# Reading the interface between a minibinder and a DUF1858 protein

The target, a DUF1858 domain-containing protein from Pseudomonadota: MKPSTLDPDMPVDEIMRRWPATVGVMMRHGMLCVGCPIGGFHTVTEACEEHGLEETAFVSELLTAMNG

The starting design, a 93-residue minibinder: SNLLNYLFETRDRMWEIALDPKKFSKSEIRELGEKALNGVKMIKKEGWEDLDEALDDIASYVKNHDLRKKKPIQSLATAFKIIVDGVDDRMNQ

The predicted pose of the binder on its target:
Amino acid sequence: MKPSTLDPDMPVDEIMRRWPATVGVMMRHGMLCVGCPIGGFHTVTEACEEHGLEETAFVSELLTAMNG
Amino acid sequence: SNLLNYLFETRDRMWEIALDPKKFSKSEIRELGEKALNGVKMIKKEGWEDLDEALDDIASYVKNHDLRKKKPIQSLATAFKIIVDGVDDRMNQ
Repeated sequence: MKPSTLDPDMPVDEIMRRWPATVGVMMRHGMLCVGCPIGGFHTVTEACEEHGLEETAFVSELLTAMNG
Repeated sequence: SNLLNYLFETRDRMWEIALDPKKFSKSEIRELGEKALNGVKMIKKEGWEDLDEALDDIASYVKNHDLRKKKPIQSLATAFKIIVDGVDDRMNQ
């Protein structure tokens, strides 16, 4: 399954479980730290807010990894 | 299975070290890194090509980061757990 869009309300851990290629994206942005748990407590939108990332660009990066 | 037992043991050791890396010697942490790299190689032999990029990223992380520091080892432990859980699901589904 190669999605053309991503629901920004999807938890980050679900994204990584469904599309393992996104694991490296999360690691490169430092999103796998203590107090920023993998997945269960953060959506894409919330992770972007916490890490100061522009959501549209981050979603595009994830979609690129998903379709790689 | 031998693969899952190895991966579970490596995952659990990694989390133990990640909780308080100062309690462990340089050689213990180096051994963990070697175990993680071997786990990556073992998973690659299974042929799940959709995991290859993540496995390469994990291997690169082990080689390029100081795992004696809390943030790097916790990041690795988290990523490794995601992959191990995925392997577990594939082998038991």

The site combines a helical surface of the target, including M16, P20, A21, V23, G24 and M27, with a neighboring loop that carries L32 and V34. Much of it is nonpolar. At the start, binder helix 3 lies along the helical surface, while helix 4 reaches both that surface and the loop.

All structures and effects on binding described here come from computational prediction, not from experiments. Each round mutates the template, meaning the best design so far, and is judged against it. Mutated positions always belong to the binder.

## Round 1

Problem: What follows from T to Y at position 78, in helix 4?

Solution: A predicted gain, and the mutation enters the template. Threonine touches target L32 and I38, whereas tyrosine keeps L32 and trades I38 for D13 and M16. The larger ring plausibly bridges the target's loop and helical surface. Elsewhere, binder Q74 gains a hydrogen bond to the backbone of target V34, and binder A54 loses touch with target V23.

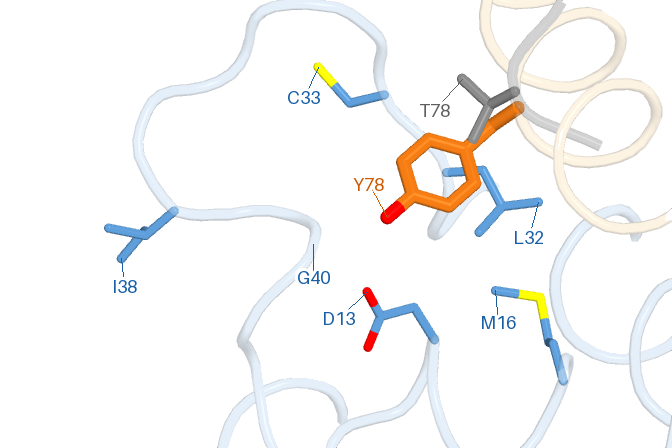
T to Y at position 78, with the old side chain gray, the new one orange, and target D13, M16, L32 and I38 among the residues in blue. Each close-up shows one of several predicted models, with close polar atoms joined by dashes; a bond that most other predictions lack is treated as absent in the text.

## Round 2

Problem: How does the design fare with Y to F at position 61, in helix 3, plus L to A at position 76, in helix 4?

Solution: The calculation favors the pair, and both are carried forward. The ring at 61 sheds its hydroxyl and still rests on target M27, a suitably nonpolar partner. Position 76 only grazes that methionine before and after. Binder Y78 adds a hydrogen bond to target D13 and contact with C33. Neither mutation can be credited separately.

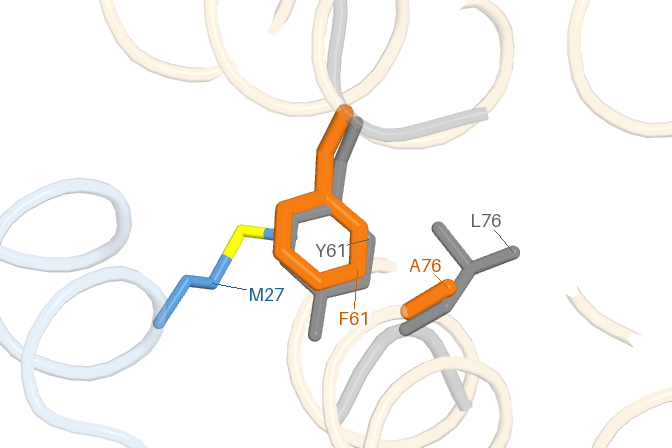
Y to F at position 61 and L to A at position 76, beside target M27.

## Round 3

Problem: What happens when A to I at position 54, in helix 3, accompanies Q to V at position 74, in helix 4?

Solution: The result is a large predicted loss. In the template, A54 sits against target P20, while Q74 touches target C33 and V34 and hydrogen-bonds to the V34 backbone. The variant cannot be placed reliably, so its contacts are unknown. Crowding at 54 or removal of the amide at 74 could each contribute.

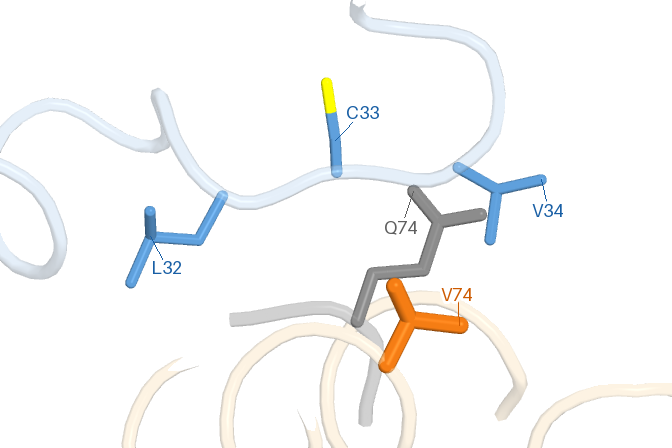
Q to V at position 74, with target L32, C33 and V34.

## Round 4

Problem: What does A to L at position 54 do on its own?

Solution: It is strongly disfavored by the calculation. Leucine keeps target P20 and adds V23, but binder E53 leaves target A21, and binder Y78 no longer packs against target D13 and C33. The extra bulk probably disturbs how the binder sits, so a local contact comes at a wider cost.

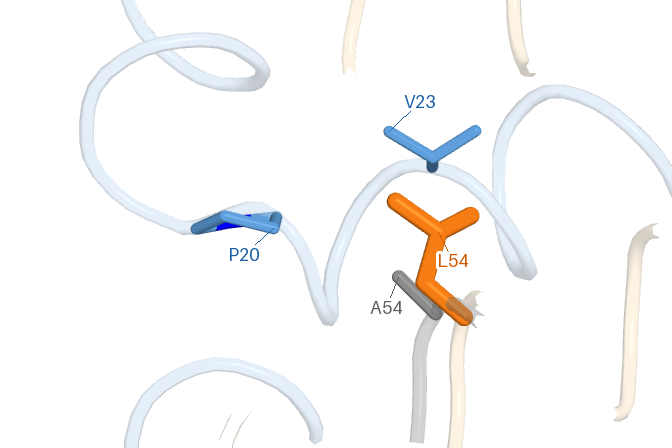
A to L at position 54, with target P20 and V23.

## Round 5

Problem: How does S to Y at position 75, in helix 4, compare with the template?

Solution: This brings a predicted loss. Serine only brushes target M27, G30 and L32. Tyrosine settles against G30 and L32, but binder K71 loses its hydrogen bond to the target G30 backbone, and binder Q74 loses contact with target C33. The ring may keep its neighbors from fitting the loop.

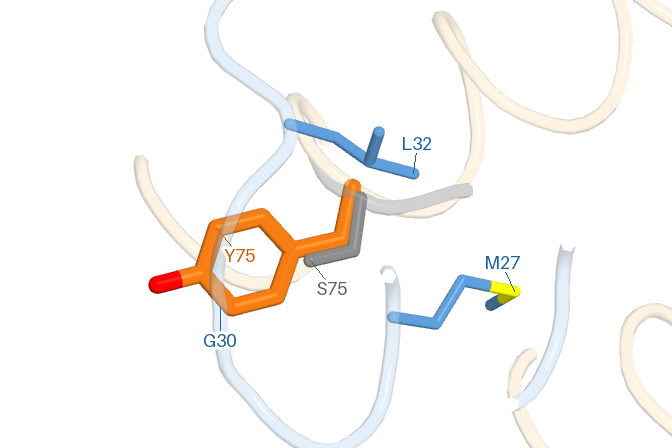
S to Y at position 75, near target M27, G30 and L32.

## Round 6

Problem: What is the effect of A to R at position 54?

Solution: The predicted loss is large. Alanine lies against target P20, but the arginine variant yields no trustworthy arrangement of the complex. A long, charged side chain presumably fits poorly where a methyl group meets a nonpolar surface.

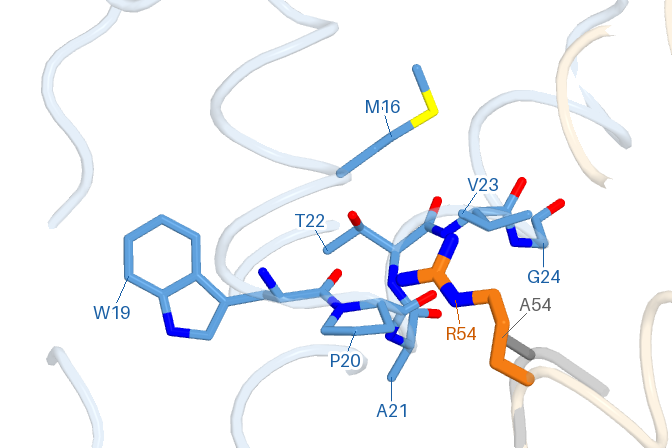
A to R at position 54, laid onto the template's pose, with nearby target residues including M16, P20, V23 and G24.

## Round 7

Problem: In helix 1, what comes of L to R at position 19?

Solution: The calculation disfavors it. Leucine packs against target V34, whereas arginine hardly reaches it. Valine's side chain offers nothing to a charged group, so reduced hydrophobic contact is the likely cause.

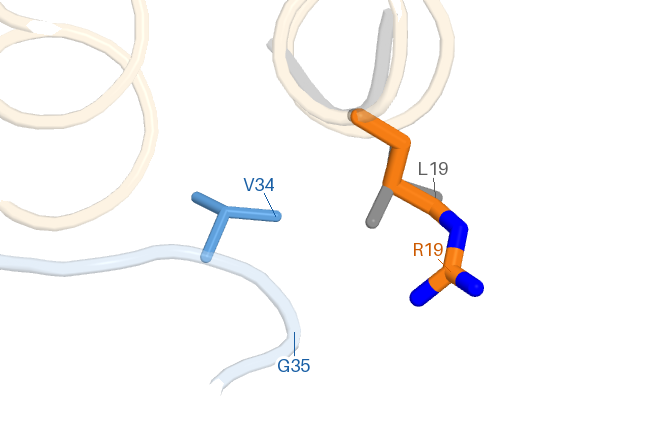
L to R at position 19, with target V34 and G35.

## Round 8

Problem: How does the design respond to E to P at position 53, in helix 3?

Solution: Predicted binding is essentially unchanged, and the template keeps E53. Both residues touch target A21, which suggests that this contact needs no charge. Proline often disrupts helices, but no clear penalty appears here.

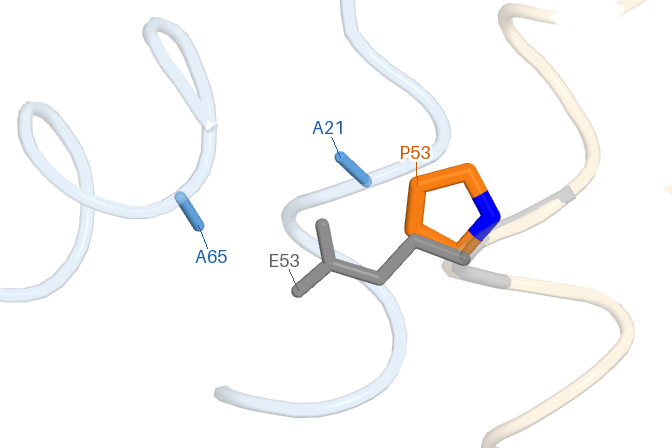
E to P at position 53, with target A21 and A65.

## Round 9

Problem: What results from W to V at position 15, in helix 1, together with D to R at position 50, in helix 3?

Solution: Together they give a predicted loss. Valine, like tryptophan, touches target V34. Aspartate at 50 only skims target P20, while arginine hydrogen-bonds to the backbone of target R18. Binder Y78 gains packing against target G40 but loses its D13 hydrogen bond and C33 contact, and binder A18 parts from target V34. These losses may outweigh the additions, though neither mutation can be singled out.

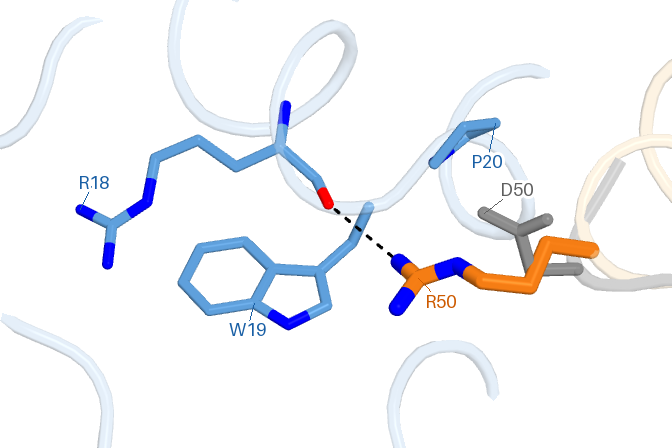
D to R at position 50, with target R18, W19 and P20.

## Round 10

Problem: Where does Q to K at position 74 leave the design?

Solution: Lysine is disfavored by the calculation. It preserves glutamine's contact and backbone hydrogen bond with target V34, but gives up C33. Binder K71 also loses its bond to the target G30 backbone, while binder A54 picks up target V23. The neutral amide seems to fit this loop better than a charged amine.

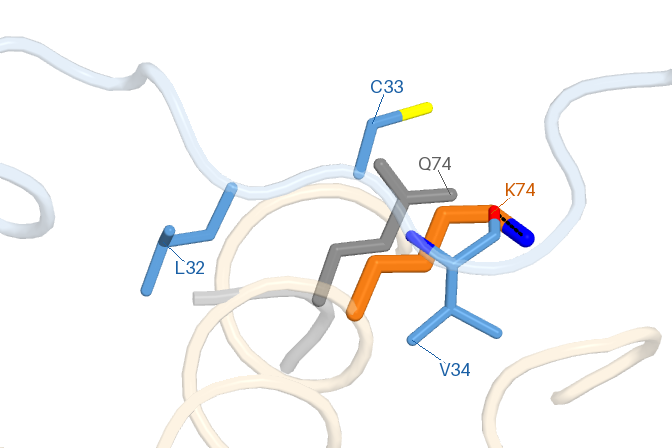
Q to K at position 74, beside target L32, C33 and V34.

## Round 11

Problem: What should we expect from L to P at position 51, in helix 3?

Solution: A predicted loss. Leucine rests against target P20, and proline makes only marginal contact, although binder A54 gains target V23. The shorter side chain probably covers less nonpolar surface, and proline may also strain the helix here.

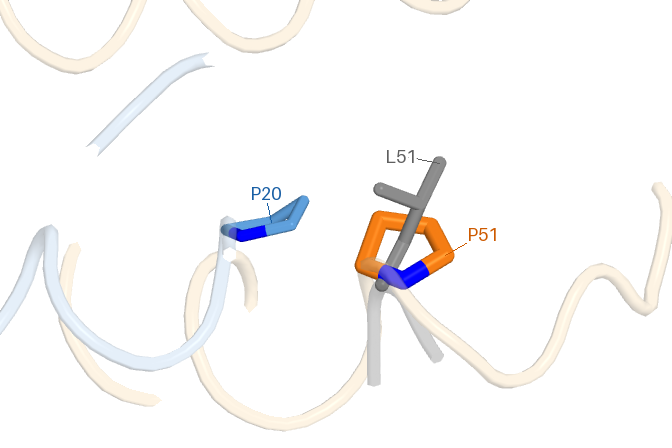
L to P at position 51, with target P20.

## Round 12

Problem: How does Y to N at position 78 turn out?

Solution: The calculation strongly disfavors it. Tyrosine touches target D13, M16, L32 and C33, and hydrogen-bonds to D13 and the G40 backbone. Asparagine retains only L32, bonding to its backbone. Binder W15, A18 and L19 all lose target V34, while binder A54 gains target V23. A small polar group apparently cannot replace the ring's reach.

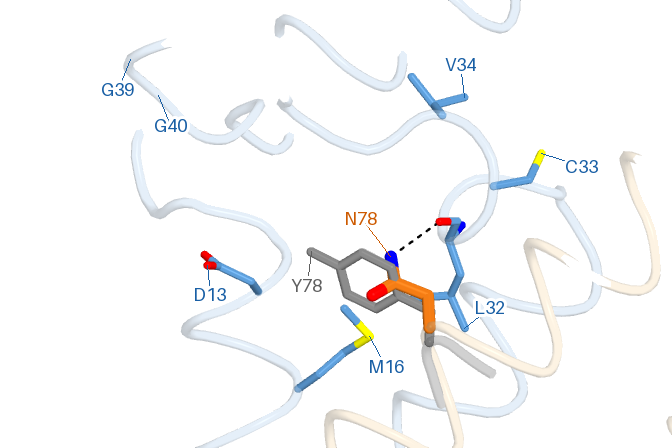
Y to N at position 78, with target residues including D13, M16, L32, C33 and G40.

## Round 13

Problem: What does F to W at position 61 bring?

Solution: It brings a predicted gain, and W61 joins the template. Both rings lie against target M27, so the contacts alone do not explain the difference. Methionine generally pairs well with aromatic faces, and the broader indole may cover it more fully.

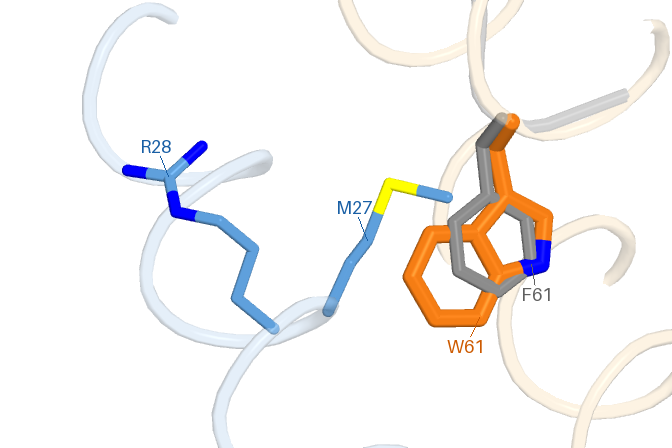
F to W at position 61, with target M27 and R28.

## Round 14

Problem: What happens with Y to T at position 78, which restores the starting residue?

Solution: The reversal produces a predicted loss. Threonine touches only target L32, giving up tyrosine's contacts with D13, M16 and C33 and its hydrogen bonds to D13 and G40. As in rounds 1 and 12, a long aromatic side chain with a polar tip appears the better match.

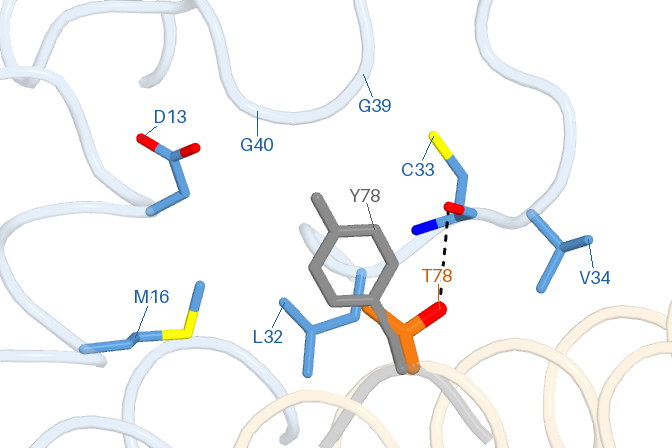
Y to T at position 78, with target residues including D13, M16, L32, C33 and G40.

## Round 15

Problem: How does A to M at position 54 fare?

Solution: Methionine incurs a large predicted loss. It adds target V23 to alanine's P20 contact, but binder Y78 loses its packing against target D13 and its hydrogen bonds to D13 and G40. Since even a flexible, nonpolar replacement fares badly, size is the likeliest common problem at 54.

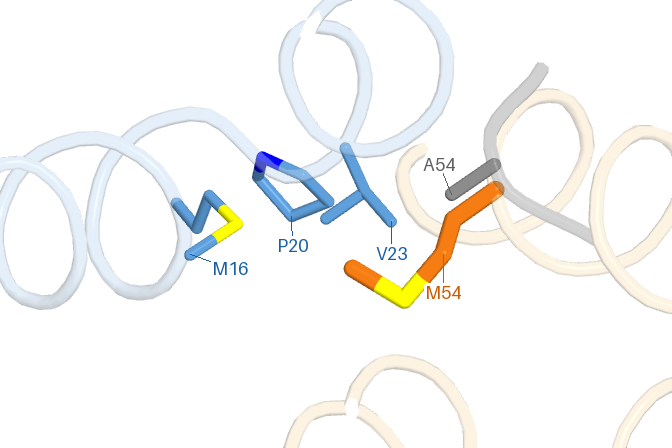
A to M at position 54, near target M16, P20 and V23.

## Round 16

Problem: Within helix 4, what comes of combining S to Y at position 75 with A to V at position 77?

Solution: The combination is heavily disfavored by the calculation. Both original residues make only glancing contact. Tyrosine now meets target G30 and L32 and hydrogen-bonds to the G30 backbone, and valine meets target V34. However, binder Y78 loses target M16, perhaps because the added bulk shifts helix 4. The template has changed since round 5, so the steeper loss cannot be assigned cleanly to valine.

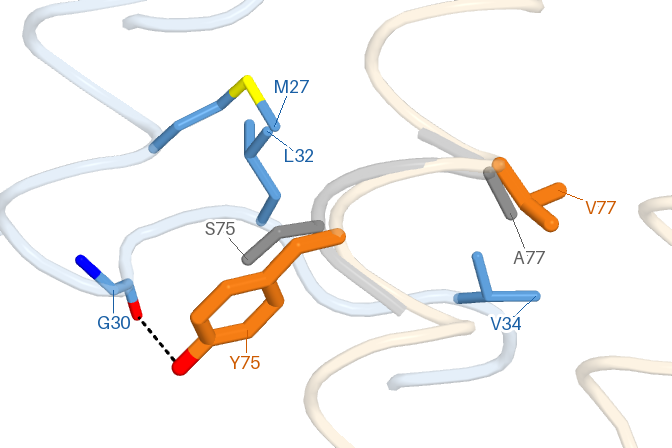
S to Y at position 75 and A to V at position 77, with target M27, G30, L32 and V34.

## Round 17

Problem: What is the outcome of A to R at position 18, in helix 1, with A to G at position 76, in helix 4?

Solution: A large predicted loss follows. Alanine at 18 nestles against target V34, which arginine only grazes, while position 76 stays at the fringe of target M27. Binder L19 also loses target V34, and binder Y78 loses packing against target D13 and C33. Arginine may unsettle the nonpolar cluster and glycine may loosen its helix, but their effects are not separated.

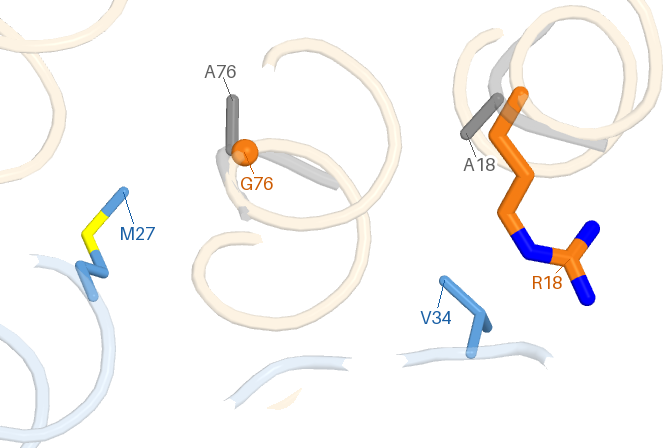
A to R at position 18 and A to G at position 76, with target M27 and V34.

## Round 18

Problem: What does A to I at position 79, in helix 4, do?

Solution: The calculation disfavors it by a wide margin. Alanine touches target M27, and isoleucine reaches V23 and L32 as well. Yet binder A18 and L19 lose target V34, and binder E53 loses target A21. The branched side chain probably acts as a wedge between closely fitted surfaces.

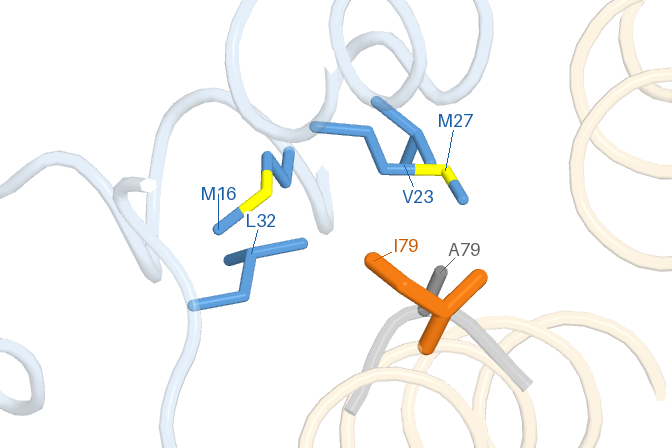
A to I at position 79, with target M16, V23, M27 and L32.

## The resulting design

The best design overall is the template from round 13: SNLLNYLFETRDRMWEIALDPKKFSKSEIRELGEKALNGVKMIKKEGWEDLDEALDDIASWVKNHDLRKKKPIQSAAYAFKIIVDGVDDRMNQ

It carries Y to W at position 61 (by way of F), L to A at position 76 and T to Y at position 78. Its predicted gain over the start is large, and its interface is modelled with confidence.

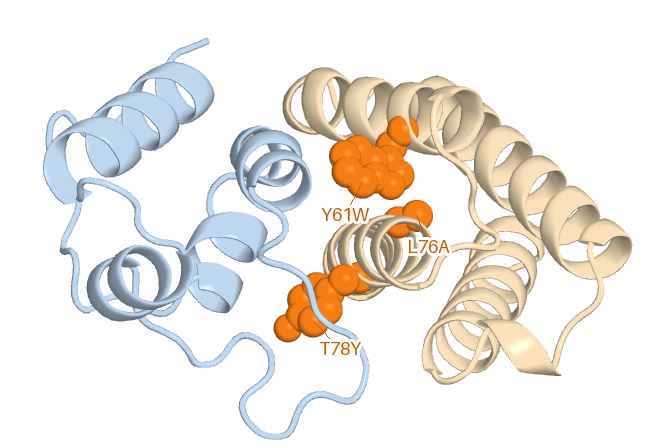
The whole final complex, with the target pale blue, the binder pale orange, and side chains that differ from the start as orange spheres.

## What this target wants from a binder

The predictions favor aromatic side chains at two binder positions. Tyrosine at 78 spans target M16, L32 and C33 while hydrogen-bonding to D13 and the G40 backbone. At 61, tryptophan is preferred to phenylalanine against target M27.

Around them, the favored design keeps binder W15, A18 and L19 as a nonpolar cluster on target V34, with glutamine at 74 bonding to that residue's backbone. Binder L51 covers target P20. Binder D57 and I82 touch target G24 and M16 respectively, though neither is varied, and position 53 accepts glutamate or proline.

The predictions also favor small residues where the surfaces seem to approach closely: alanine at 54 and 79, and serine at 75. They argue against bulk at those positions, short side chains at 78, arginine at 19, lysine at 74 and proline at 51. On this target, a new local contact often accompanies a predicted loss when established contacts elsewhere give way.